The target, a STAS domain-containing protein from Sulfurimonas sp.: MLKIQRDYNDEYIVYKCMGSMNVNDLEKFESMIQEDIAKTYAFIFSFRYLHNIDADAVKFLHEVYVLGVNNACEMIISGLNMQVAIMIEVFRTDKLYTVKKNLIDAKEMLDSGYDEALYYS

The starting design, an 88-residue minibinder: MSSSSANSPLSRRLRRLLESAGDLSDEEILARFEEAWNDFSPAKDRAQAASSPAERIAGYRELLEAASSFPLLRENIQGAIEIEERRL

Predicted complex (target, then binder):
């Protein structure tokens, strides 16, 4: 079963994904993303506590990427274990999403981009 | 920027998605996953079950060879090796 904890600021939203992500979780996951995507500039999906992902869920992540493109919303994943890393690479999801080692690195990337944009505005 | 809408971040991201989606069918993707996981998972379990850091490192180095086509997986395995090296 998938559990998602949201944490956000004015610039990006963190989805801490925990447990297992499979076809049965996708309707709720999609509803949350649709609610948030017009209100933010980026999503970070933290998979640190995500133990496994199935093929349907990975294909859904591709649809989420397209949604991000359509809303000018950056899409980042972090914290892959070995099973999730194989899935991400087999499905070539890593050619779409920005992949970071952990949530701290993902936040640092976005925080420095935001600071730079503010400086030049 | 607006005059270069074909070169926008949105256009480049969409083009990358289309290239990725056109590479493999759903059946091919599932077959690749099953092959990779069935070959990899028993070796991973053996490496993780080894009783000493040195033995776990040796198992993980064998896994690196098996993961030669999977850069993200290799990074994960290398991280595990680095953790065990601190325990030596």
């Amino acid at each position: 079963m998938l559990k998602i904890q949201r944490d956000y600021n004015d610039e990006y939203i963190v989805y801490k994904c925990m447990g297992s992500m499979n076809v049965n979780d996708l309707e709720k996951f999609e509803s949350m993303i649709q609610e948030d995507i017009a209100k933010t500039y980026a999503f970070i999906f933290s998979f640190r506590y995500l133990h496994n992902i199935d093929a349907d869920a990975v294909k859904f992540l591709h649809e989420v990427y397209v949604l991000g493109v359509n809303n000018a919303c950056e899409m980042i994943i972090s914290g892959l274990n070995m099973q999730v890393a194989i899935m991400i690479e087999v499905f070539r999801t890593d050619k779409l999403y920005t992949v970071k080692k952990n949530l701290i690195d993902a936040k640092e990337m976005l925080d420095s981009g935001y600071d730079e944009a503010l400086y030049y505005s | 920027m607006s005059s270069s809408s074909a070169n926008s971040p949105l256009s480049r991201r969409l083009r990358r998605l289309l290239e990725s989606a056109g590479d493999l069918s759903d059946e091919e993707i599932l077959a690749r996953f099953e092959e990779a996981w069935n070959d990899f998972s028993p070796a991973k379990d053996r490496a993780q079950a080894a009783s000493s850091p040195a033995e776990r490192i040796a198992g993980y180095r064998e896994l690196l060879e098996a993961a030669s086509s999977f850069p993200l997986l290799r990074e994960n395995i290398q991280g595990a090796i680095e953790i065990e090296e601190r325990r030596l």

The site centers on a helical stretch of the target, where Met82, Ile86, Met87 and Phe91 offer hydrophobic surface around the charged Glu89. The binder's second helix lies across this patch and reaches the target's Ala55 and Lys59, while its fourth helix meets Glu89 and the surface around Leu80, Asp94 and Val99. Every structure and binding outcome here is predicted, not measured. Each variant is compared with the parent sequence, the best design up to that point.

If Leu17 to Phe and Trp37 to His went into the binder, would the complex be more or less stable? About equally stable, by prediction. The binder shifts, and His37 gives up the contacts tryptophan made with the target's Met82, Gln83 and Ile86. Phe17 finds the target's His62, Arg92 and Leu96, where leucine had no steady partner, and binder Leu10 reaches target Tyr65 and Cys73. Gains and losses may cancel, and neither swap is kept.

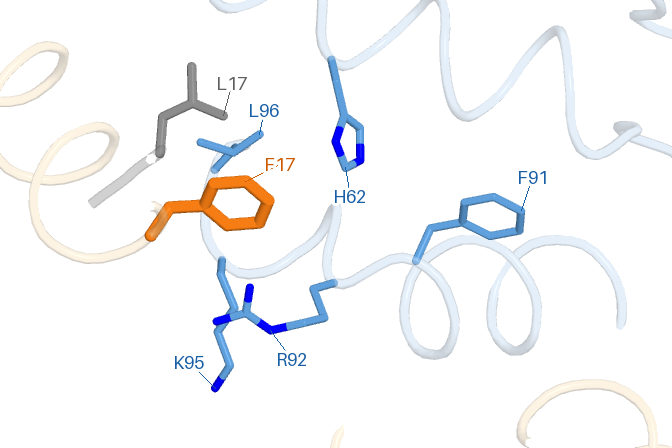
Leu17 to Phe near target His62, Arg92 and Leu96, with the old binder laid onto the new pose, the old side chain gray, the new one orange and target residues blue. Each close-up shows one of several predicted models, with close polar atoms joined by dashes; the text goes by what most predictions agree on, which may be fewer bonds.

Could Leu14 to Asn cost the binder some of its grip? No, the modelled grip stays much as before. Leucine had no lasting contact, whereas asparagine hydrogen-bonds to the target's Tyr65 and touches Val69. Meanwhile binder Leu30 leaves target Ala55. A new hydrogen bond need not bring a net gain, and the parent sequence stands.

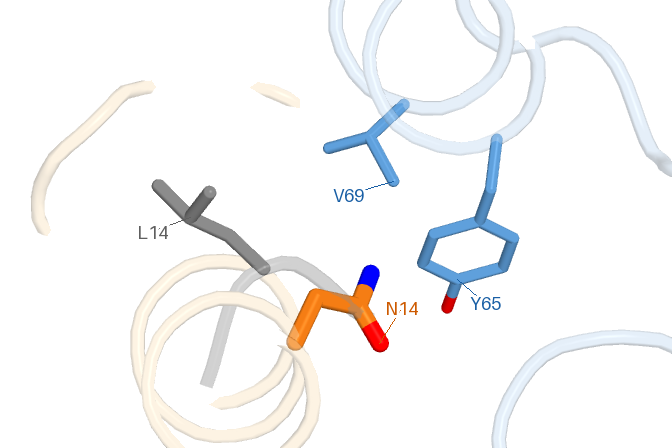
Leu14 to Asn beside target Tyr65 and Val69.

Would you expect Arg13 to Tyr to help the binder engage the target? No, it is predicted to hinder engagement. Arg13 has no steady target contact, yet with tyrosine there the binder cannot be placed reliably. The contacts do not explain this, and the swap is dropped.

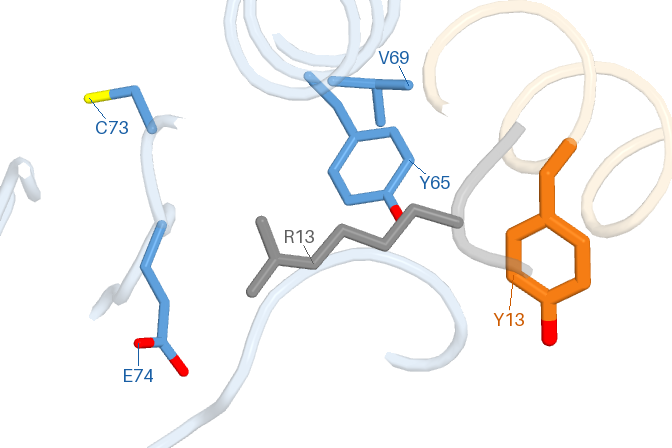
Arg13 to Tyr, laid onto the earlier design's pose, near target Tyr65, Val69, Cys73 and Glu74.

Can you tell whether Phe33 to Glu damages the interface? Yes, predicted binding suffers. Phe33 rests on the target's Ile86 and Met87, and the glutamate variant yields no trustworthy complex. A carboxylate is costly to strip of water and probably a poor match for these oily side chains, so phenylalanine stays.

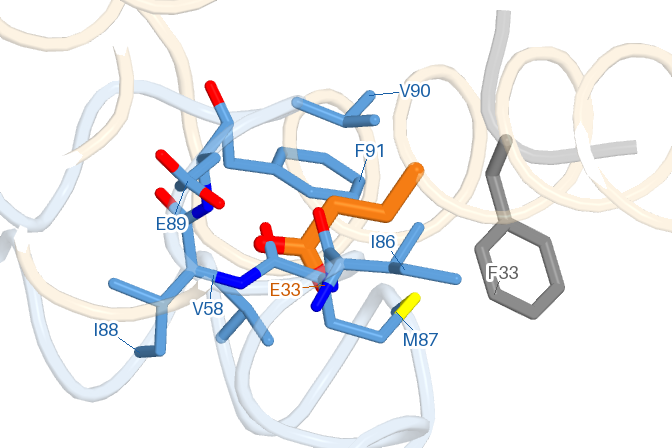
Phe33 to Glu, laid onto the earlier design's pose, with target Ile86, Met87 and their neighbors.

Good or bad for binding: Leu72 to Phe? Good, according to the prediction. Phenylalanine keeps leucine's backbone hydrogen bond to the target's Glu89 and its contacts with Glu89, Asp94 and Val99, though it loses Leu80. Elsewhere, binder Asp26 gains contact with target Phe91. The broad ring may fill this spot better even with fewer neighbors. Phe72 joins the parent sequence.

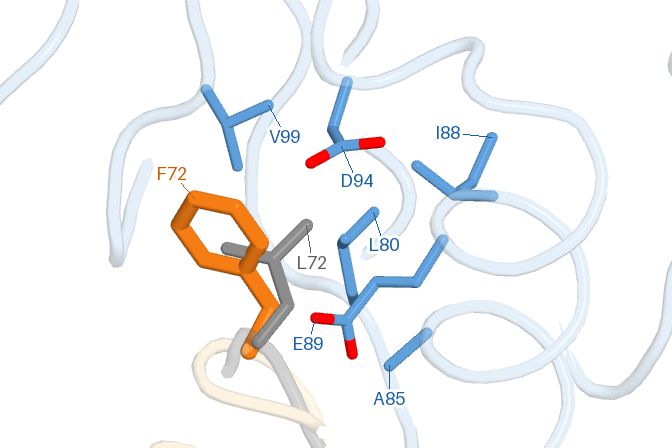
Leu72 to Phe among target Leu80, Glu89, Asp94 and Val99.

Would Asp26 to Glu with Phe70 to Met be a step backward? Yes, computed binding worsens. Glu26 preserves the salt bridge to the target's Lys59 but loses aspartate's packing against Lys59 and Phe91. In the loop before the binder's fourth helix, Met70 keeps the target's Ile86 and Glu89 but misses Val90, which phenylalanine reached. Either loss could matter, and both swaps are set aside.

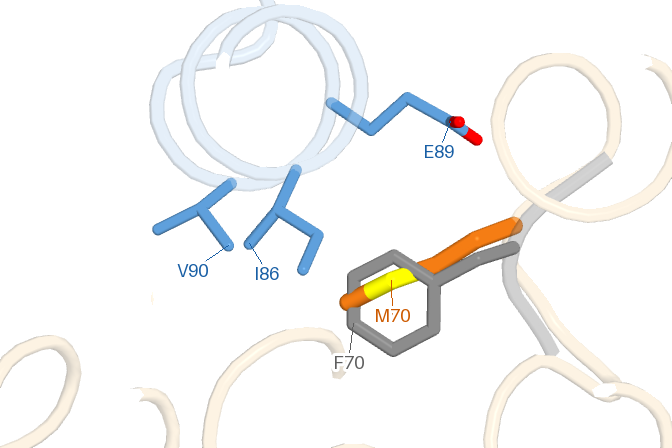
Phe70 to Met beside target Ile86, Glu89 and Val90.

With Asn76 to Arg in the binder, would the complex be more or less stable? Much less stable, the model suggests. Asn76 hydrogen-bonds to the backbone of the target's Leu80 and lies against Asn81 and Met82. With arginine, no dependable arrangement emerges. In this parent sequence the long, charged side chain may be unable to replace that short-range bond, so asparagine remains.

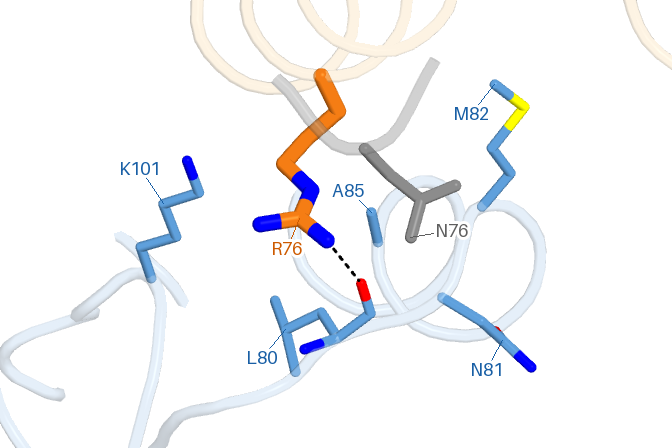
Asn76 to Arg near target Leu80, Asn81 and Met82.

Could Phe72 to Ala loosen the binder's hold? Yes, the predicted hold loosens sharply, and the binder's placement becomes uncertain. A methyl group can hardly cover the target's Glu89, Asp94 and Val99 as the ring did. With phenylalanine ahead of leucine and alanine far behind, this position seems to reward hydrophobic bulk. Phe72 is retained.

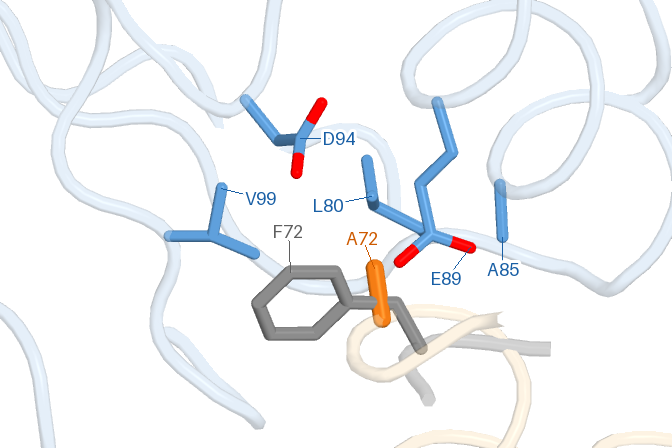
Phe72 to Ala with target Glu89, Asp94 and Val99.

Would you expect Asp26 to Ser and Leu73 to Phe to help engagement? No, they should hinder it, as the prediction finds no convincing complex. Serine lacks the charge for aspartate's salt bridge to the target's Lys59. Leu73 nestles against the target's Met82 and Ile86, with its backbone bonded to Glu89, and a ring might crowd that fit. The blame cannot be divided, and neither swap survives.

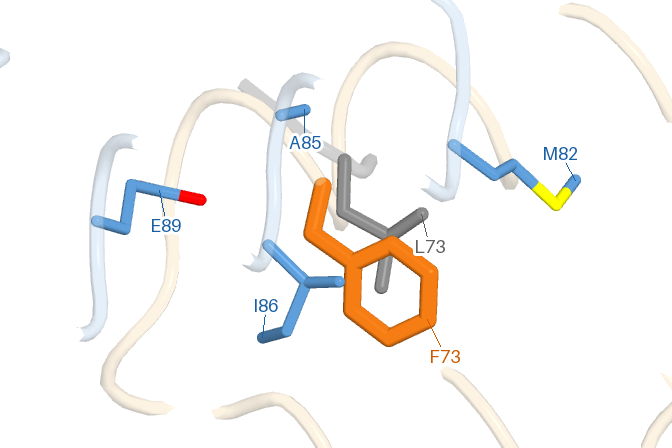
Leu73 to Phe near target Met82, Ile86 and Glu89.

Can you say whether Leu30 to Gln harms the interface? No, it likely benefits binding, and by a large predicted margin. Leucine only grazes the target's Ala55, whereas glutamine sits against it and hydrogen-bonds to its backbone. An available backbone group is a natural partner for an amide, which probably explains the advantage. Gln30 is carried forward.

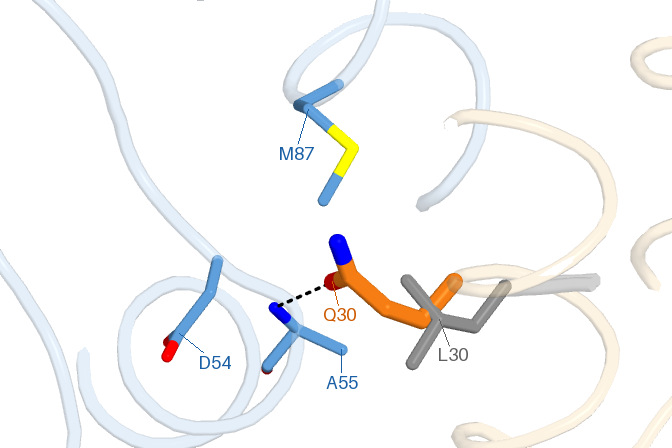
Leu30 to Gln beside target Asp54, Ala55 and Met87.

Good or bad for binding: Pro71 to Asn together with Asn76 to Arg? Good, in the model. Proline has no backbone NH and only brushes the target's Glu89, but Asn71 bonds to it through the backbone, alongside binder residues 72 and 73. Arg76 keeps contact with the target's Asn81 and Met82 while losing the bond to Leu80. Binder Leu18 gains target Val90, and binder Glu75 leaves target Lys101.

Both swaps enter the parent sequence. Arginine fared badly alone in an earlier parent, so its effect may depend on its surroundings, or it may simply be carried by its partner.

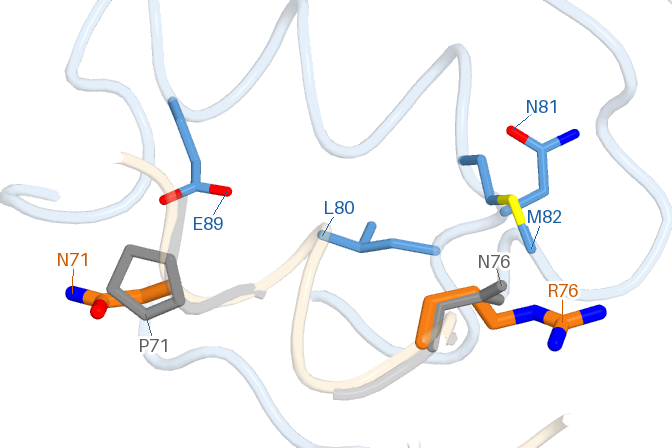
Asn76 to Arg and Pro71 to Asn with target Leu80, Asn81, Met82 and Glu89.

Would Phe70 to Met with Asn71 to Pro set the binder back? Yes, predicted binding worsens greatly. Methionine again falls short of the target's Val90, and proline removes the backbone bond to Glu89. These adjacent losses could each contribute, and the parent sequence is unchanged.

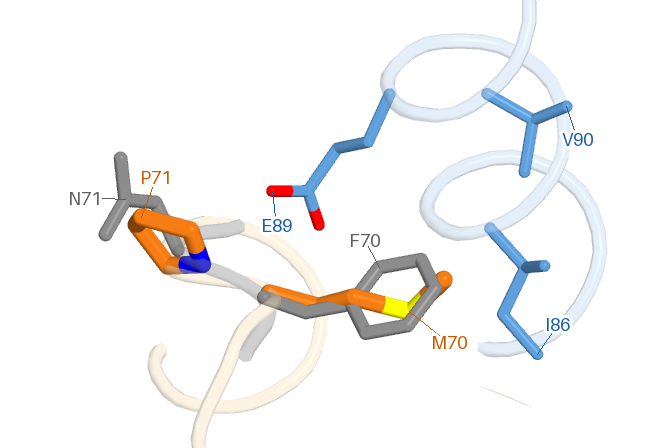
Phe70 to Met and Asn71 to Pro beside target Ile86, Glu89 and Val90.

If Phe70 to Met went in alone, would the complex be more or less stable? Far less stable, as computed. Met70 holds the target's Ile86 and Glu89 but not Val90, the binder shifts, and its Leu18 also loses Val90. This swap is thus enough to do harm, perhaps because a flexible chain cannot brace the loop against the target as a rigid ring does. Phe70 stays.

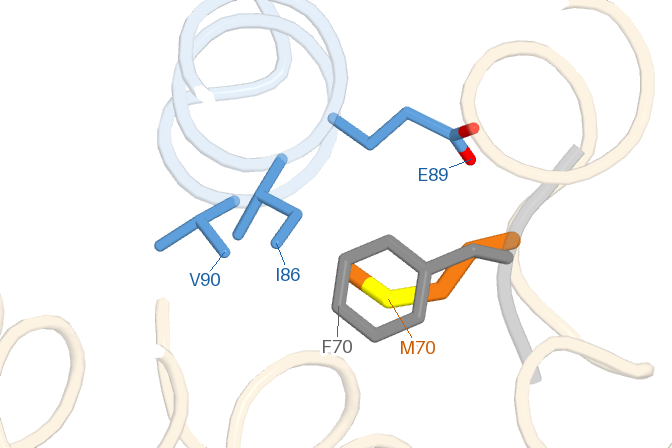
Phe70 to Met alone, with target Ile86, Glu89 and Val90.

Could Asp26 to Val cost the binder some grip? Yes, a great deal of its modelled grip, leaving no reliable placement. Valine cannot form aspartate's salt bridge to the target's Lys59, and its branched shape is unfavorable in helices. Charge probably matters here, though the earlier glutamate variant leaves open whether length matters too. Aspartate is kept.

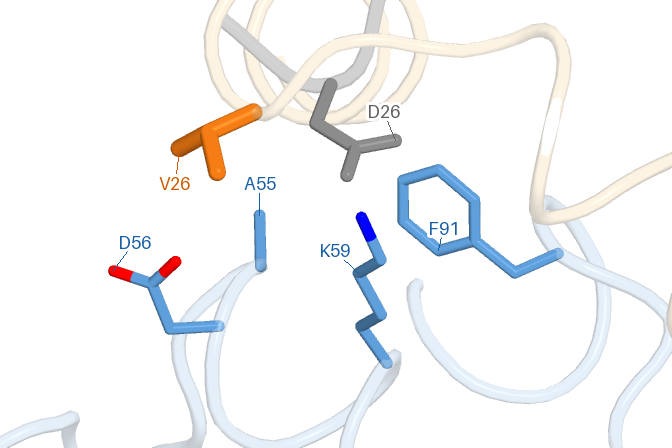
Asp26 to Val near target Ala55, Asp56, Lys59 and Phe91.

Would you expect Asn71 to Pro, by itself, to help engagement? No, it is predicted to hinder it severely. The backbone bond to the target's Glu89 gives way to a glancing touch. Binder Leu18 loses target Val90 and Arg92, and binder Gln30 loses target Asp54, although binder Glu75 regains target Lys101. Since Arg76 is still present, this isolates the value of Asn71, most plausibly its free backbone NH. Asparagine remains.

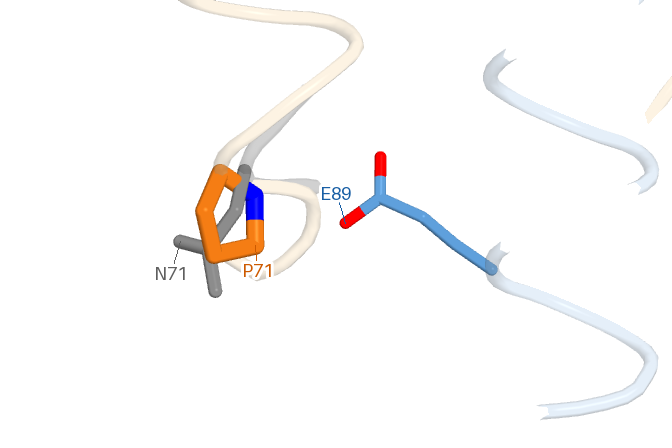
Asn71 to Pro beside target Glu89.

Can you tell whether Met1 to Ser and Ala66 to Ile damage the interface? Yes, predicted binding suffers badly. Neither position has a steady target contact before or after, yet the binder shifts. Its Leu17 and Leu18 leave target Val90, and Leu18 leaves Arg92, while its Phe40 and Leu73 pick up target Ile86 and Ala85, respectively. A bulkier residue in the third helix might disturb the binder's own packing, but the cause is not isolated. Both swaps are discarded.

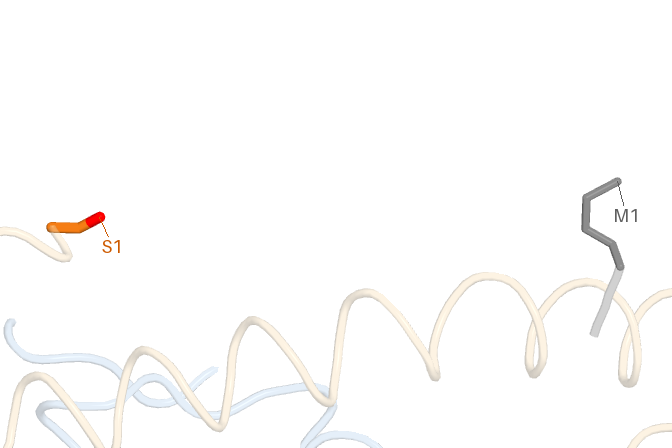
Met1 to Ser, with the old binder laid onto the new pose and no target residue close enough to be drawn.

Good or bad for binding: Ile29 to Val? Very bad, by prediction. Valine still touches the target's Phe91, as isoleucine did, but binder Leu18 loses target Val90 and Arg92. One fewer carbon may loosen the packing that holds the first helix near the target. Ile29 is retained.

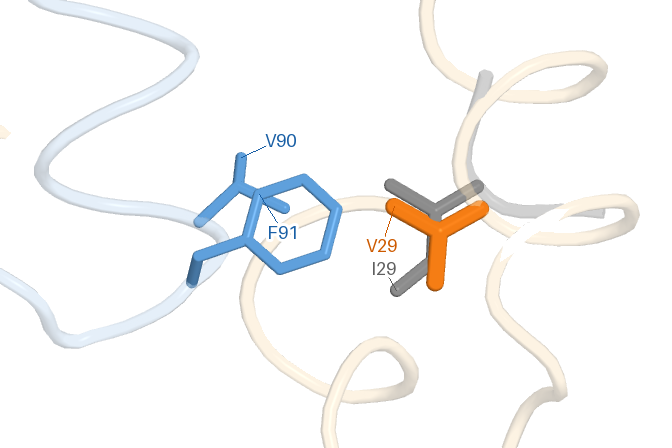
Ile29 to Val beside target Val90 and Phe91.

Would Ala21 to Leu with Glu82 to Met be a step backward? Yes, a long one in computed binding. Leu21 keeps alanine's contact with the target's Val90 and adds Arg92, but binder Leu18 loses Arg92. The binder's new Met82 has no steady partner, whereas glutamate formed a salt bridge with target Lys101. Crowding, the lost charge pair or both could be responsible, and neither swap is kept.

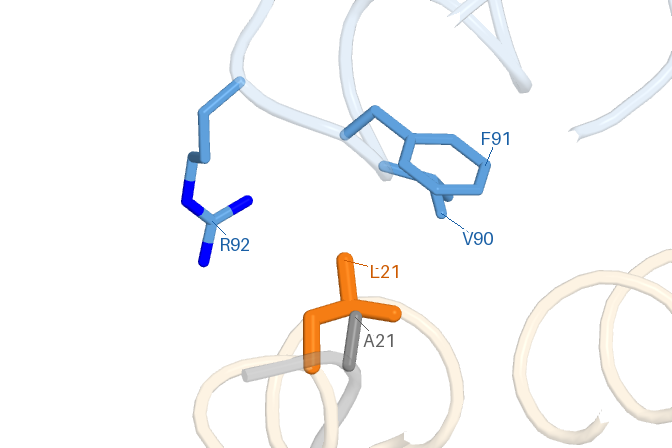
Ala21 to Leu near target Val90, Phe91 and Arg92.

The best design overall carries Leu30 to Gln, Pro71 to Asn, Leu72 to Phe and Asn76 to Arg. It is predicted to bind far better than the starting design, with a confidently modelled interface.

Its sequence: MSSSSANSPLSRRLRRLLESAGDLSDEEIQARFEEAWNDFSPAKDRAQAASSPAERIAGYRELLEAASSFNFLRERIQGAIEIEERRL

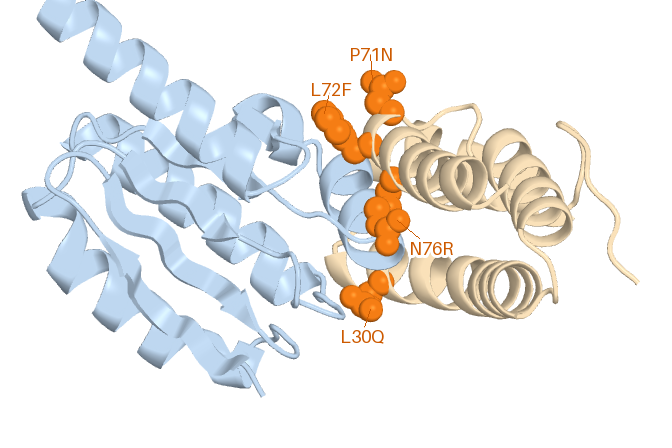
The whole final complex, with the target pale blue, the binder pale orange and the side chains that differ from the start as orange spheres.

Against this target, the predictions favor a hydrophobic center: binder Phe33, Trp37 and Leu73 over the target's Met82, Ile86 and Met87, and Ile29 against its Phe91. They favor aromatic rings at binder positions 70 and 72, the first reaching target Val90 and the second Asp94 and Val99. The target's Glu89 is best met by the backbone of binder residues 71 to 73, with no proline at 71.

At the edges, the predictions favor polar partners: binder Asp26 for target Lys59, Gln30 for the backbone of target Ala55, and possibly Glu82 for target Lys101. Binder Leu18 rests near target Val90 and Arg92, and loses one or both in several poorer variants, while Arg76 has no demonstrated benefit of its own. The predictions discourage a negative charge at binder position 33, valine at 26 or 29, methionine at 70 and alanine at 72, and they warn that even positions without a target contact cannot be assumed free to change.